# Reading minibinder mutations against FliW

The target is the bacterial flagellar assembly factor FliW.

Target sequence: MEDGLERIATKAYGEIEVPENSAIQFVGPILGFEEFQYYYLLEVRDLPGFYWLQSKQDANVAFIVIDPRTFMKDYELVIDKIDMDILEIGAGDEVLDYVIVNIPEDPAKMTMNILGPIVINAAKRLGIQGISNKNDYDTKRPIFHSDGEEAKAEKEAAAGQ

Starting binder sequence: SEKMSPKEVEENLERMGKKYMKVKDKKIKNKVLYYIFKFMRLILGDGTKKKMEEALKEFEEIN

Co-folded model of the target and the binder:
Amino acid sequence: MEDGLERIATKAYGEIEVPENSAIQFVGPILGFEEFQYYYLLEVRDLPGFYWLQSKQDANVAFIVIDPRTFMKDYELVIDKIDMDILEIGAGDEVLDYVIVNIPEDPAKMTMNILGPIVINAAKRLGIQGISNKNDYDTKRPIFHSDGEEAKAEKEAAAGQ
Amino acid sequence: SEKMSPKEVEENLERMGKKYMKVKDKKIKNKVLYYIFKFMRLILGDGTKKKMEEALKEFEEIN
Repeated sequence: MEDGLERIATKAYGEIEVPENSAIQFVGPILGFEEFQYYYLLEVRDLPGFYWLQSKQDANVAFIVIDPRTFMKDYELVIDKIDMDILEIGAGDEVLDYVIVNIPEDPAKMTMNILGPIVINAAKRLGIQGISNKNDYDTKRPIFHSDGEEAKAEKEAAAGQ
Repeated sequence: SEKMSPKEVEENLERMGKKYMKVKDKKIKNKVLYYIFKFMRLILGDGTKKKMEEALKEFEEIN
């Protein structure tokens, strides 16, 4: 391994190596997790748009975050300027935005929190959980449509295992 | 059904991720996606889940 790596503890992969100083400081905290300021954003291998948001402070604290446009083509990120200013976005800074997902026991019923997007200034390693100003955005946007045909096929496939 | 080891869950997630990127058929792609999230849920376990559910209720009440 080349110089410039640090070892971190993760829920998903145990101990792994990541670039030094790659932790993102959440200057706008994730609601309910205010004591956890520092996270790593870990891409799921070979699966663009899917990530673990792993706490640096507690290996057992992690979130699944996704690019909401993967499942909602008309998604818009609309956050007050005051909240965006905390990210210190400069010219040319790469800005990433994701949403946290909730996966219940039946994954067909999973939802994404499009009311509370995760926004990251990748250049400065700063992050926030914002509050969307889009009308009708909520914390429980389904990823799978509720039509029974696709859910039924998944249920039948699972039963055959 | 048998319990999978953590390593087996990771290996299955990797296999499903590769399949997801290759498959074009929408029905098969949705089946693969279902298992991707099943394995991601198994990896996370319950460690964050209860606290996150409480936070989501608060988020809705404030906003």

All structures and outcomes here are computed predictions, and none comes from an experiment.

## K18R and F37A

Together, K18R and F37A give a large predicted gain. In binder helix 1, R18 keeps the lysine's contact with target D46 and adds a salt bridge to it. In helix 2, A37 still touches target I103 and M110 but gives up F50 and F144, while binder L33 and M40 pick up contacts nearby. The smaller side chain may let the helix settle better, though this pair alone cannot assign credit. The mutant becomes the parent sequence.

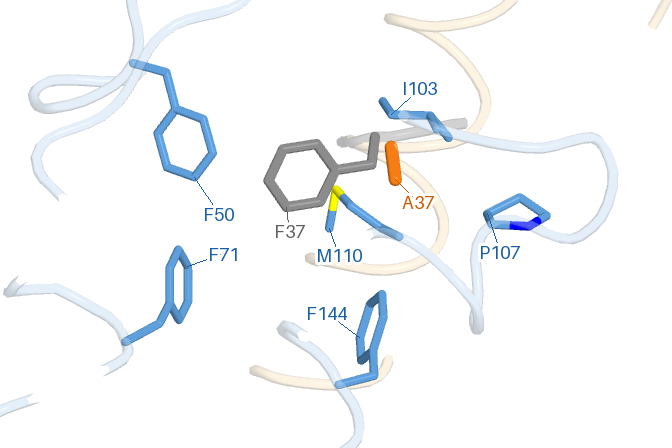
F37A beside target F50, I103, M110 and F144, with the old side chain in gray, the new one in orange and target residues in blue. Only one of the repeated predictions is pictured each time, with dashes for its possible hydrogen bonds; some don't hold up in repeat predictions, and the text doesn't count them.

## K51R, A55E and F59A

The helix 3 mutations K51R, A55E and F59A cause a large predicted loss, with no reliable placement of the binder. In the parent sequence, F59 lies against a patch including target L31, L115 and I131, K51 pairs with target E35, and A55 grazes target L31 and G32. Removing the ring or adding a charge near that patch could each be responsible.

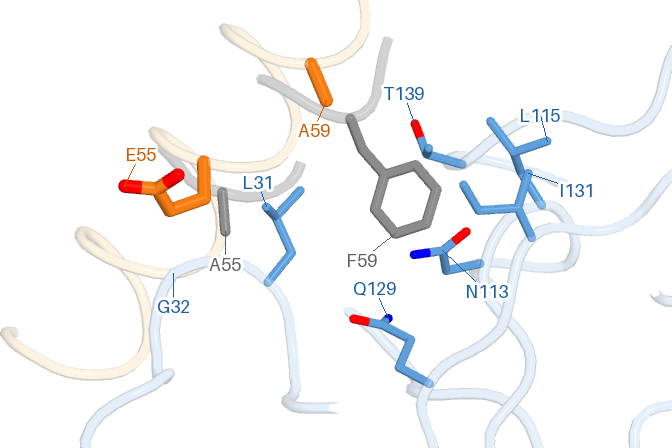
F59A and A55E with target L31, G32, L115 and I131.

## A37E and N63L

A37E with N63L is predicted to diminish binding greatly. Binder E37 still touches target I103 and M110 and gains a hydrogen bond to H145, but the binder shifts, and its last residue loses contact with target L115. A carboxylate probably costs too much to desolvate among such nonpolar neighbors, although N63L may contribute.

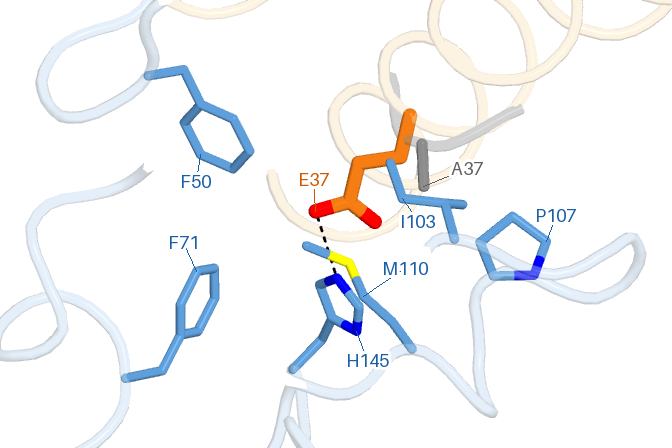
A37E with target I103, M110 and H145.

## E14D, Y34M and A37L

A large predicted loss follows from E14D, Y34M and A37L. Binder D14 keeps the salt bridge to target R45, and M34 keeps the tyrosine's partners. L37 touches more of the target than alanine does, adding F50, P107 and F144, yet binder R18 loses target D46. Bulk at position 37 may disturb the fit elsewhere, but the mutations cannot be separated here.

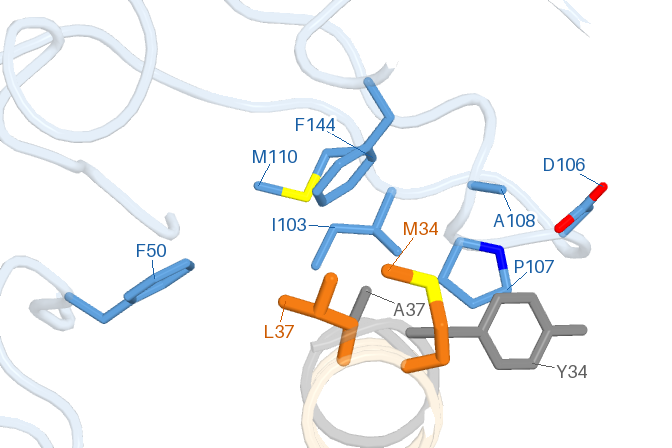
A37L and Y34M with target F50, I103, P107, A108, M110 and F144.

## R41I and L56H

Combining R41I and L56H is predicted to diminish binding sharply. From helix 2, R41 hydrogen bonds to the backbone of target I103 and P104 and also lies against E105. Isoleucine cannot make those side-chain bonds and touches only I103. In helix 3, H56 loses the leucine's contacts with target N102, N113 and T139, so either mutation could be costly.

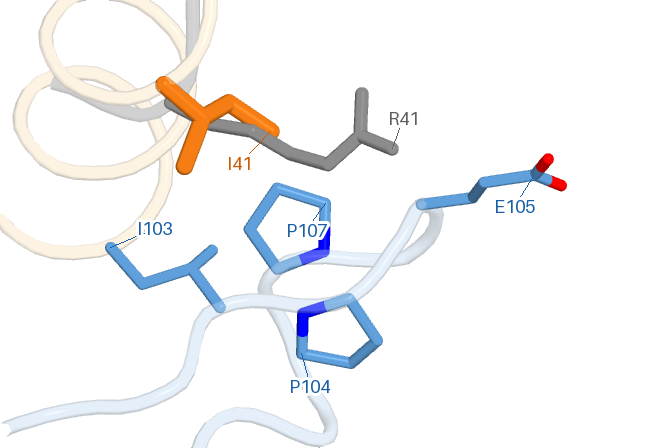
R41I beside target I103, P104 and E105.

## E61K

E61K leaves predicted binding essentially unchanged. Neither side chain at this helix 3 position makes lasting contact with FliW, which probably explains why a charge reversal is tolerated. The parent sequence keeps E61.

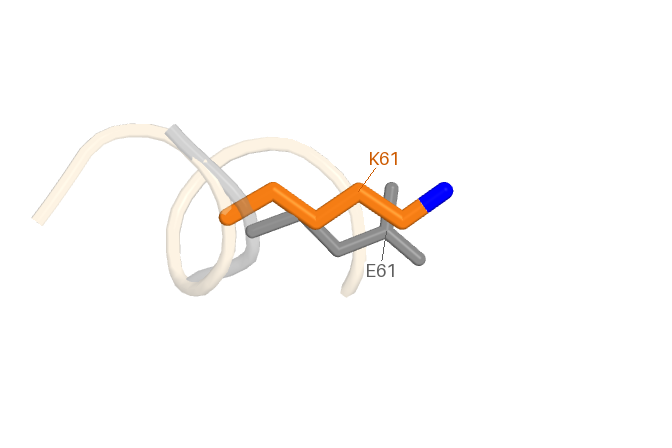
E61K, with no target residue near enough to be drawn.

## K38I and E58G

K38I plus E58G gives a predicted loss. Binder position 38 touches target P107 with either side chain, whereas G58 retains little of the glutamate's contact with target L31. Glycine also tends to destabilize helices, so a less stable helix 3 is one possible cause.

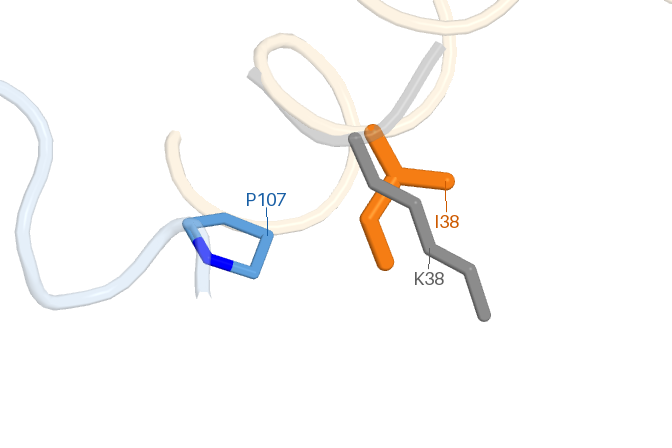
K38I next to target P107.

## Y34W

On its own, Y34W produces a large predicted loss. Binder Y34 rests against target P107, A108 and F144, and with tryptophan there the complex can no longer be modelled with confidence. The larger ring may not fit against these target loops.

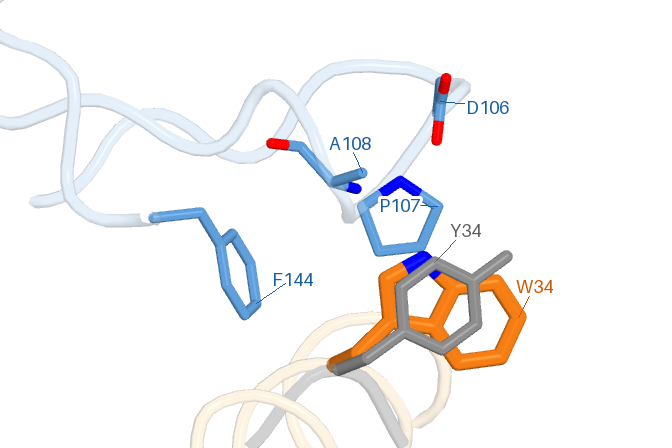
Y34W with target D106, P107, A108 and F144.

## L44H

L44H is predicted to boost binding and is carried into the parent sequence. Near the end of helix 2, leucine packs against target W52, A62 and I64. Histidine trades that packing for a hydrogen bond to the A62 backbone, and the binder shifts. Binder P6 now meets target Y13 and G14, and binder D46 forms a salt bridge with target K11. The benefit may come from this repositioning as much as from the hydrogen bond.

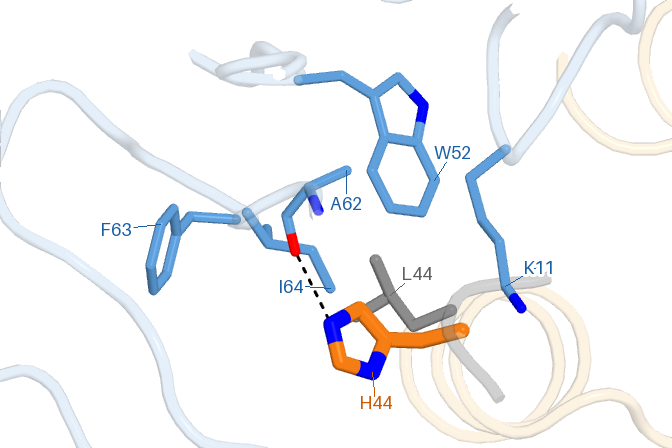
L44H with target K11, W52, A62 and I64.

## M40I

With M40I, the result is a predicted loss. Isoleucine in this helix 2 position keeps target W52 and I64 and adds I103, but binder H44 loses its hydrogen bond to target A62. A rigid, β-branched side chain may suit this spot less well than flexible methionine, despite the added contact.

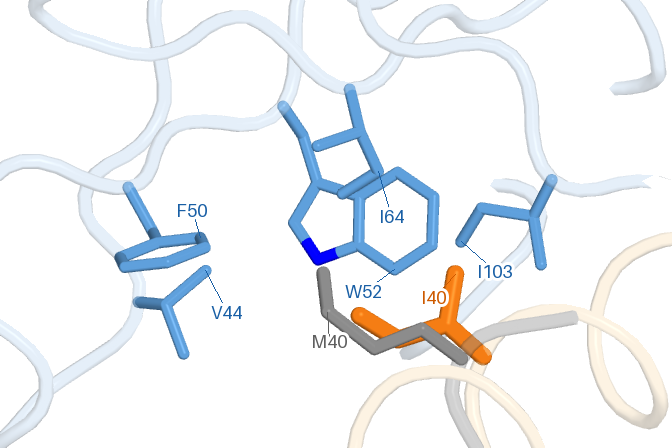
M40I among target W52, I64 and I103.

## A37F, H44L and E61K

The mutant carrying A37F, H44L and E61K shows a large predicted loss and has no dependable binding pose. In the parent sequence, A37 touches target I103 and M110, and H44 bonds to target A62. The useful comparison is the earlier E61K mutant, which also has L44 and K61 and does dock. The two differ only at position 37, which points to phenylalanine as the problem, probably through its size.

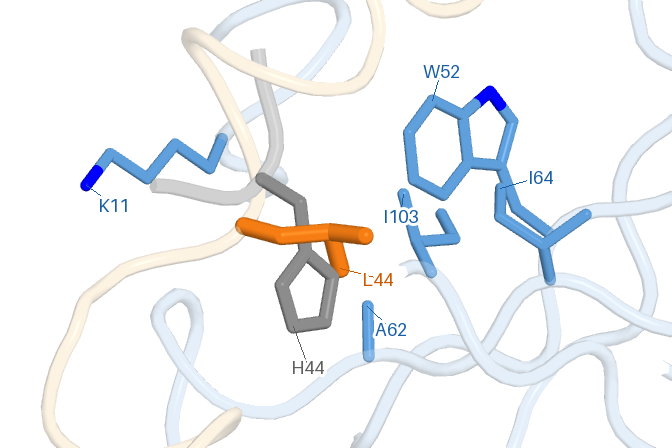
H44L with target W52, A62 and I64.

## L33Y

L33Y is predicted to diminish binding substantially. Binder L33 sits in a hydrophobic cluster of target F50, F71, M110 and F144. Tyrosine keeps the aromatic partners, but both it and binder A37 lose target M110. The larger ring and its polar hydroxyl may hold helix 2 out of place.

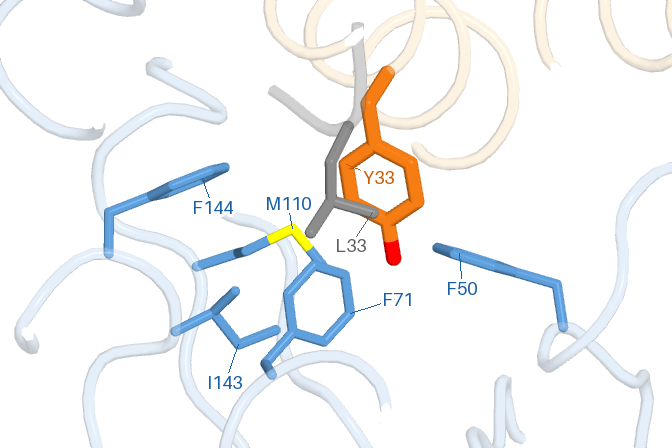
L33Y among target F50, F71, M110 and F144.

## N30E and M40I

Pairing N30E with M40I brings a predicted loss. Binder E30 still touches target F144 but lacks the asparagine's hydrogen bond to target D147, an unsuitable partner for another carboxylate. Binder H44 again loses its backbone bond. Since M40I alone fares similarly, there is no clear sign that N30E helps or adds harm.

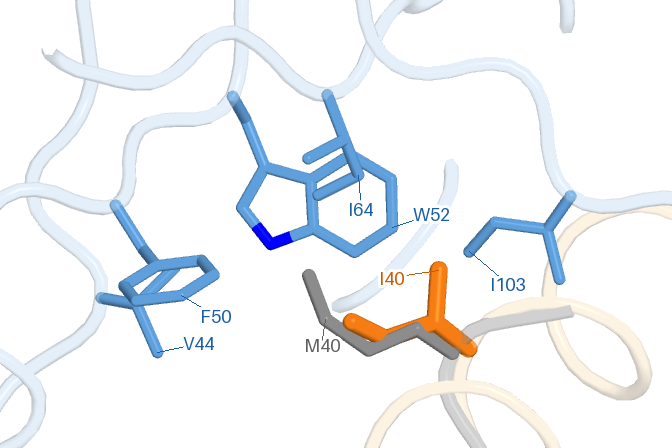
M40I with target F50, W52, I64 and I103.

## R18N and A37F

R18N and A37F lead to a large predicted loss. Binder N18 still touches target D46 but has no charge for a salt bridge, while F37 adds target F50 to the alanine's partners. The result fits the earlier trouble with bulk at position 37, though the missing salt bridge may matter too.

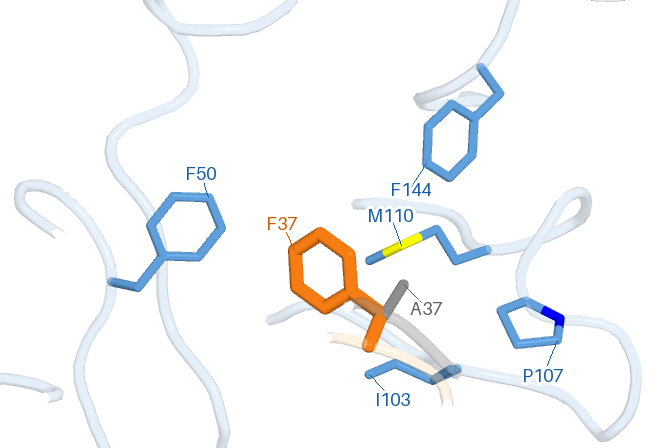
A37F beside target F50, I103 and M110.

## K27H

Predicted binding stays about level with K27H. Early in helix 2, K27 only brushes target E150, and histidine makes no persistent contact, so there seems to be little at stake. The mutation is not kept.

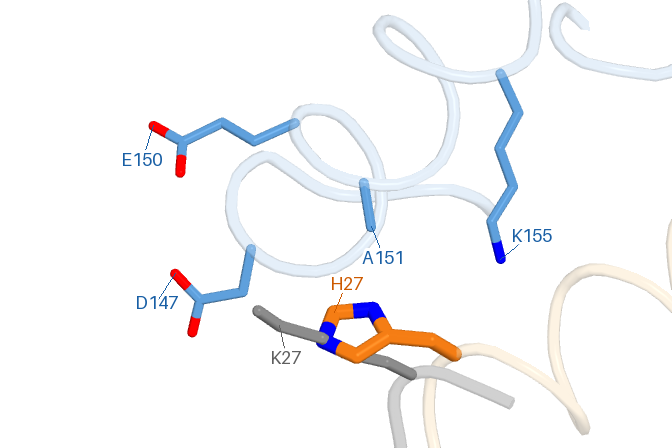
K27H near target D147, E150, A151 and K155.

## H44L, K51E and E61K

H44L, K51E and E61K yield a predicted gain, and all three enter the parent sequence. Binder L44 gives up the backbone hydrogen bond and recovers its packing against target W52, A62 and I64, while binder I43 regains target K11. Positions 51 and 61 have no stable target contact before or after.

This mutant differs from the earlier, neutral E61K mutant only by K51E, which suggests that E51 matters in this background. Its contacts do not explain why.

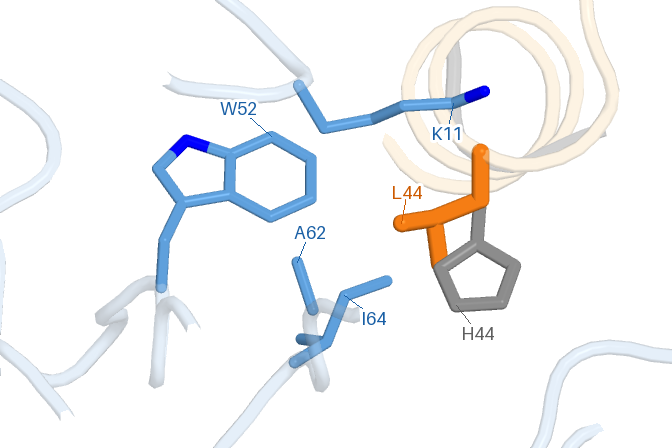
H44L beside target K11, W52, A62 and I64.

## N30V, R41M and D46Y

The combination of N30V, R41M and D46Y is predicted to diminish binding. Binder V30 keeps target F144. M41 still touches target I103 and E105 but loses the arginine's backbone hydrogen bonds, and binder Y46 swaps a salt bridge with target K11 for packing against target N60. The lost polar interactions are a likely cause, though their shares are unknown.

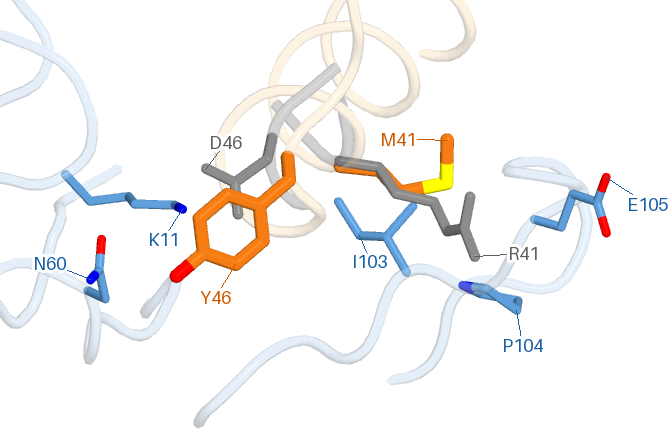
R41M and D46Y with target K11, N60, I103, P104 and E105.

## The resulting sequence

The best design overall is the H44L, K51E and E61K mutant. It differs from the start by K18R, F37A, K51E and E61K, for a large predicted gain and a confidently modelled interface.

Final binder sequence: SEKMSPKEVEENLERMGRKYMKVKDKKIKNKVLYYIAKFMRLILGDGTKKEMEEALKEFEKIN

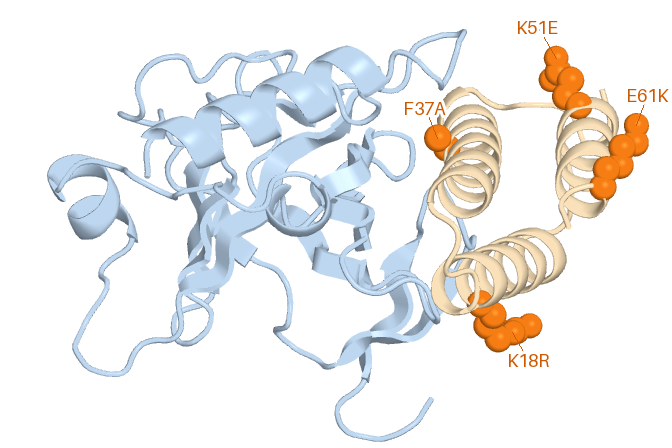
The final complex, with FliW in pale blue, the binder in pale orange and the side chains that differ from the start as orange spheres.

## What FliW wants from a binder

The predictions favor an interface carried by binder helix 2, with nonpolar side chains of closely matched size. Leucine at 33 fits the cluster of target F50, F71, M110 and F144, and alanine at 37 suits target I103 and M110. Tyrosine at 34 covers target P107 and A108. Methionine at 40 and leucine at 44 meet target W52 and I64, although histidine is also workable at 44.

Around this core, the favored designs keep binder R41 bonded to the backbone of target I103 and P104. Salt bridges join binder E14 to target R45, binder R18 to target D46, and binder D46 to target K11, though none of these binder residues is mutated alone. Helix 3 touches FliW at the start but is absent from the final interface, so its early contacts are a less certain guide.

The predictions argue against larger rings at binder positions 33 and 34, bulk at 37, and isoleucine at 40. With less certainty, they also disfavor a negative charge at 37 and a nonpolar replacement for R41. Extra contacts are not enough on this surface: a side chain that touches more of FliW can still accompany a predicted loss.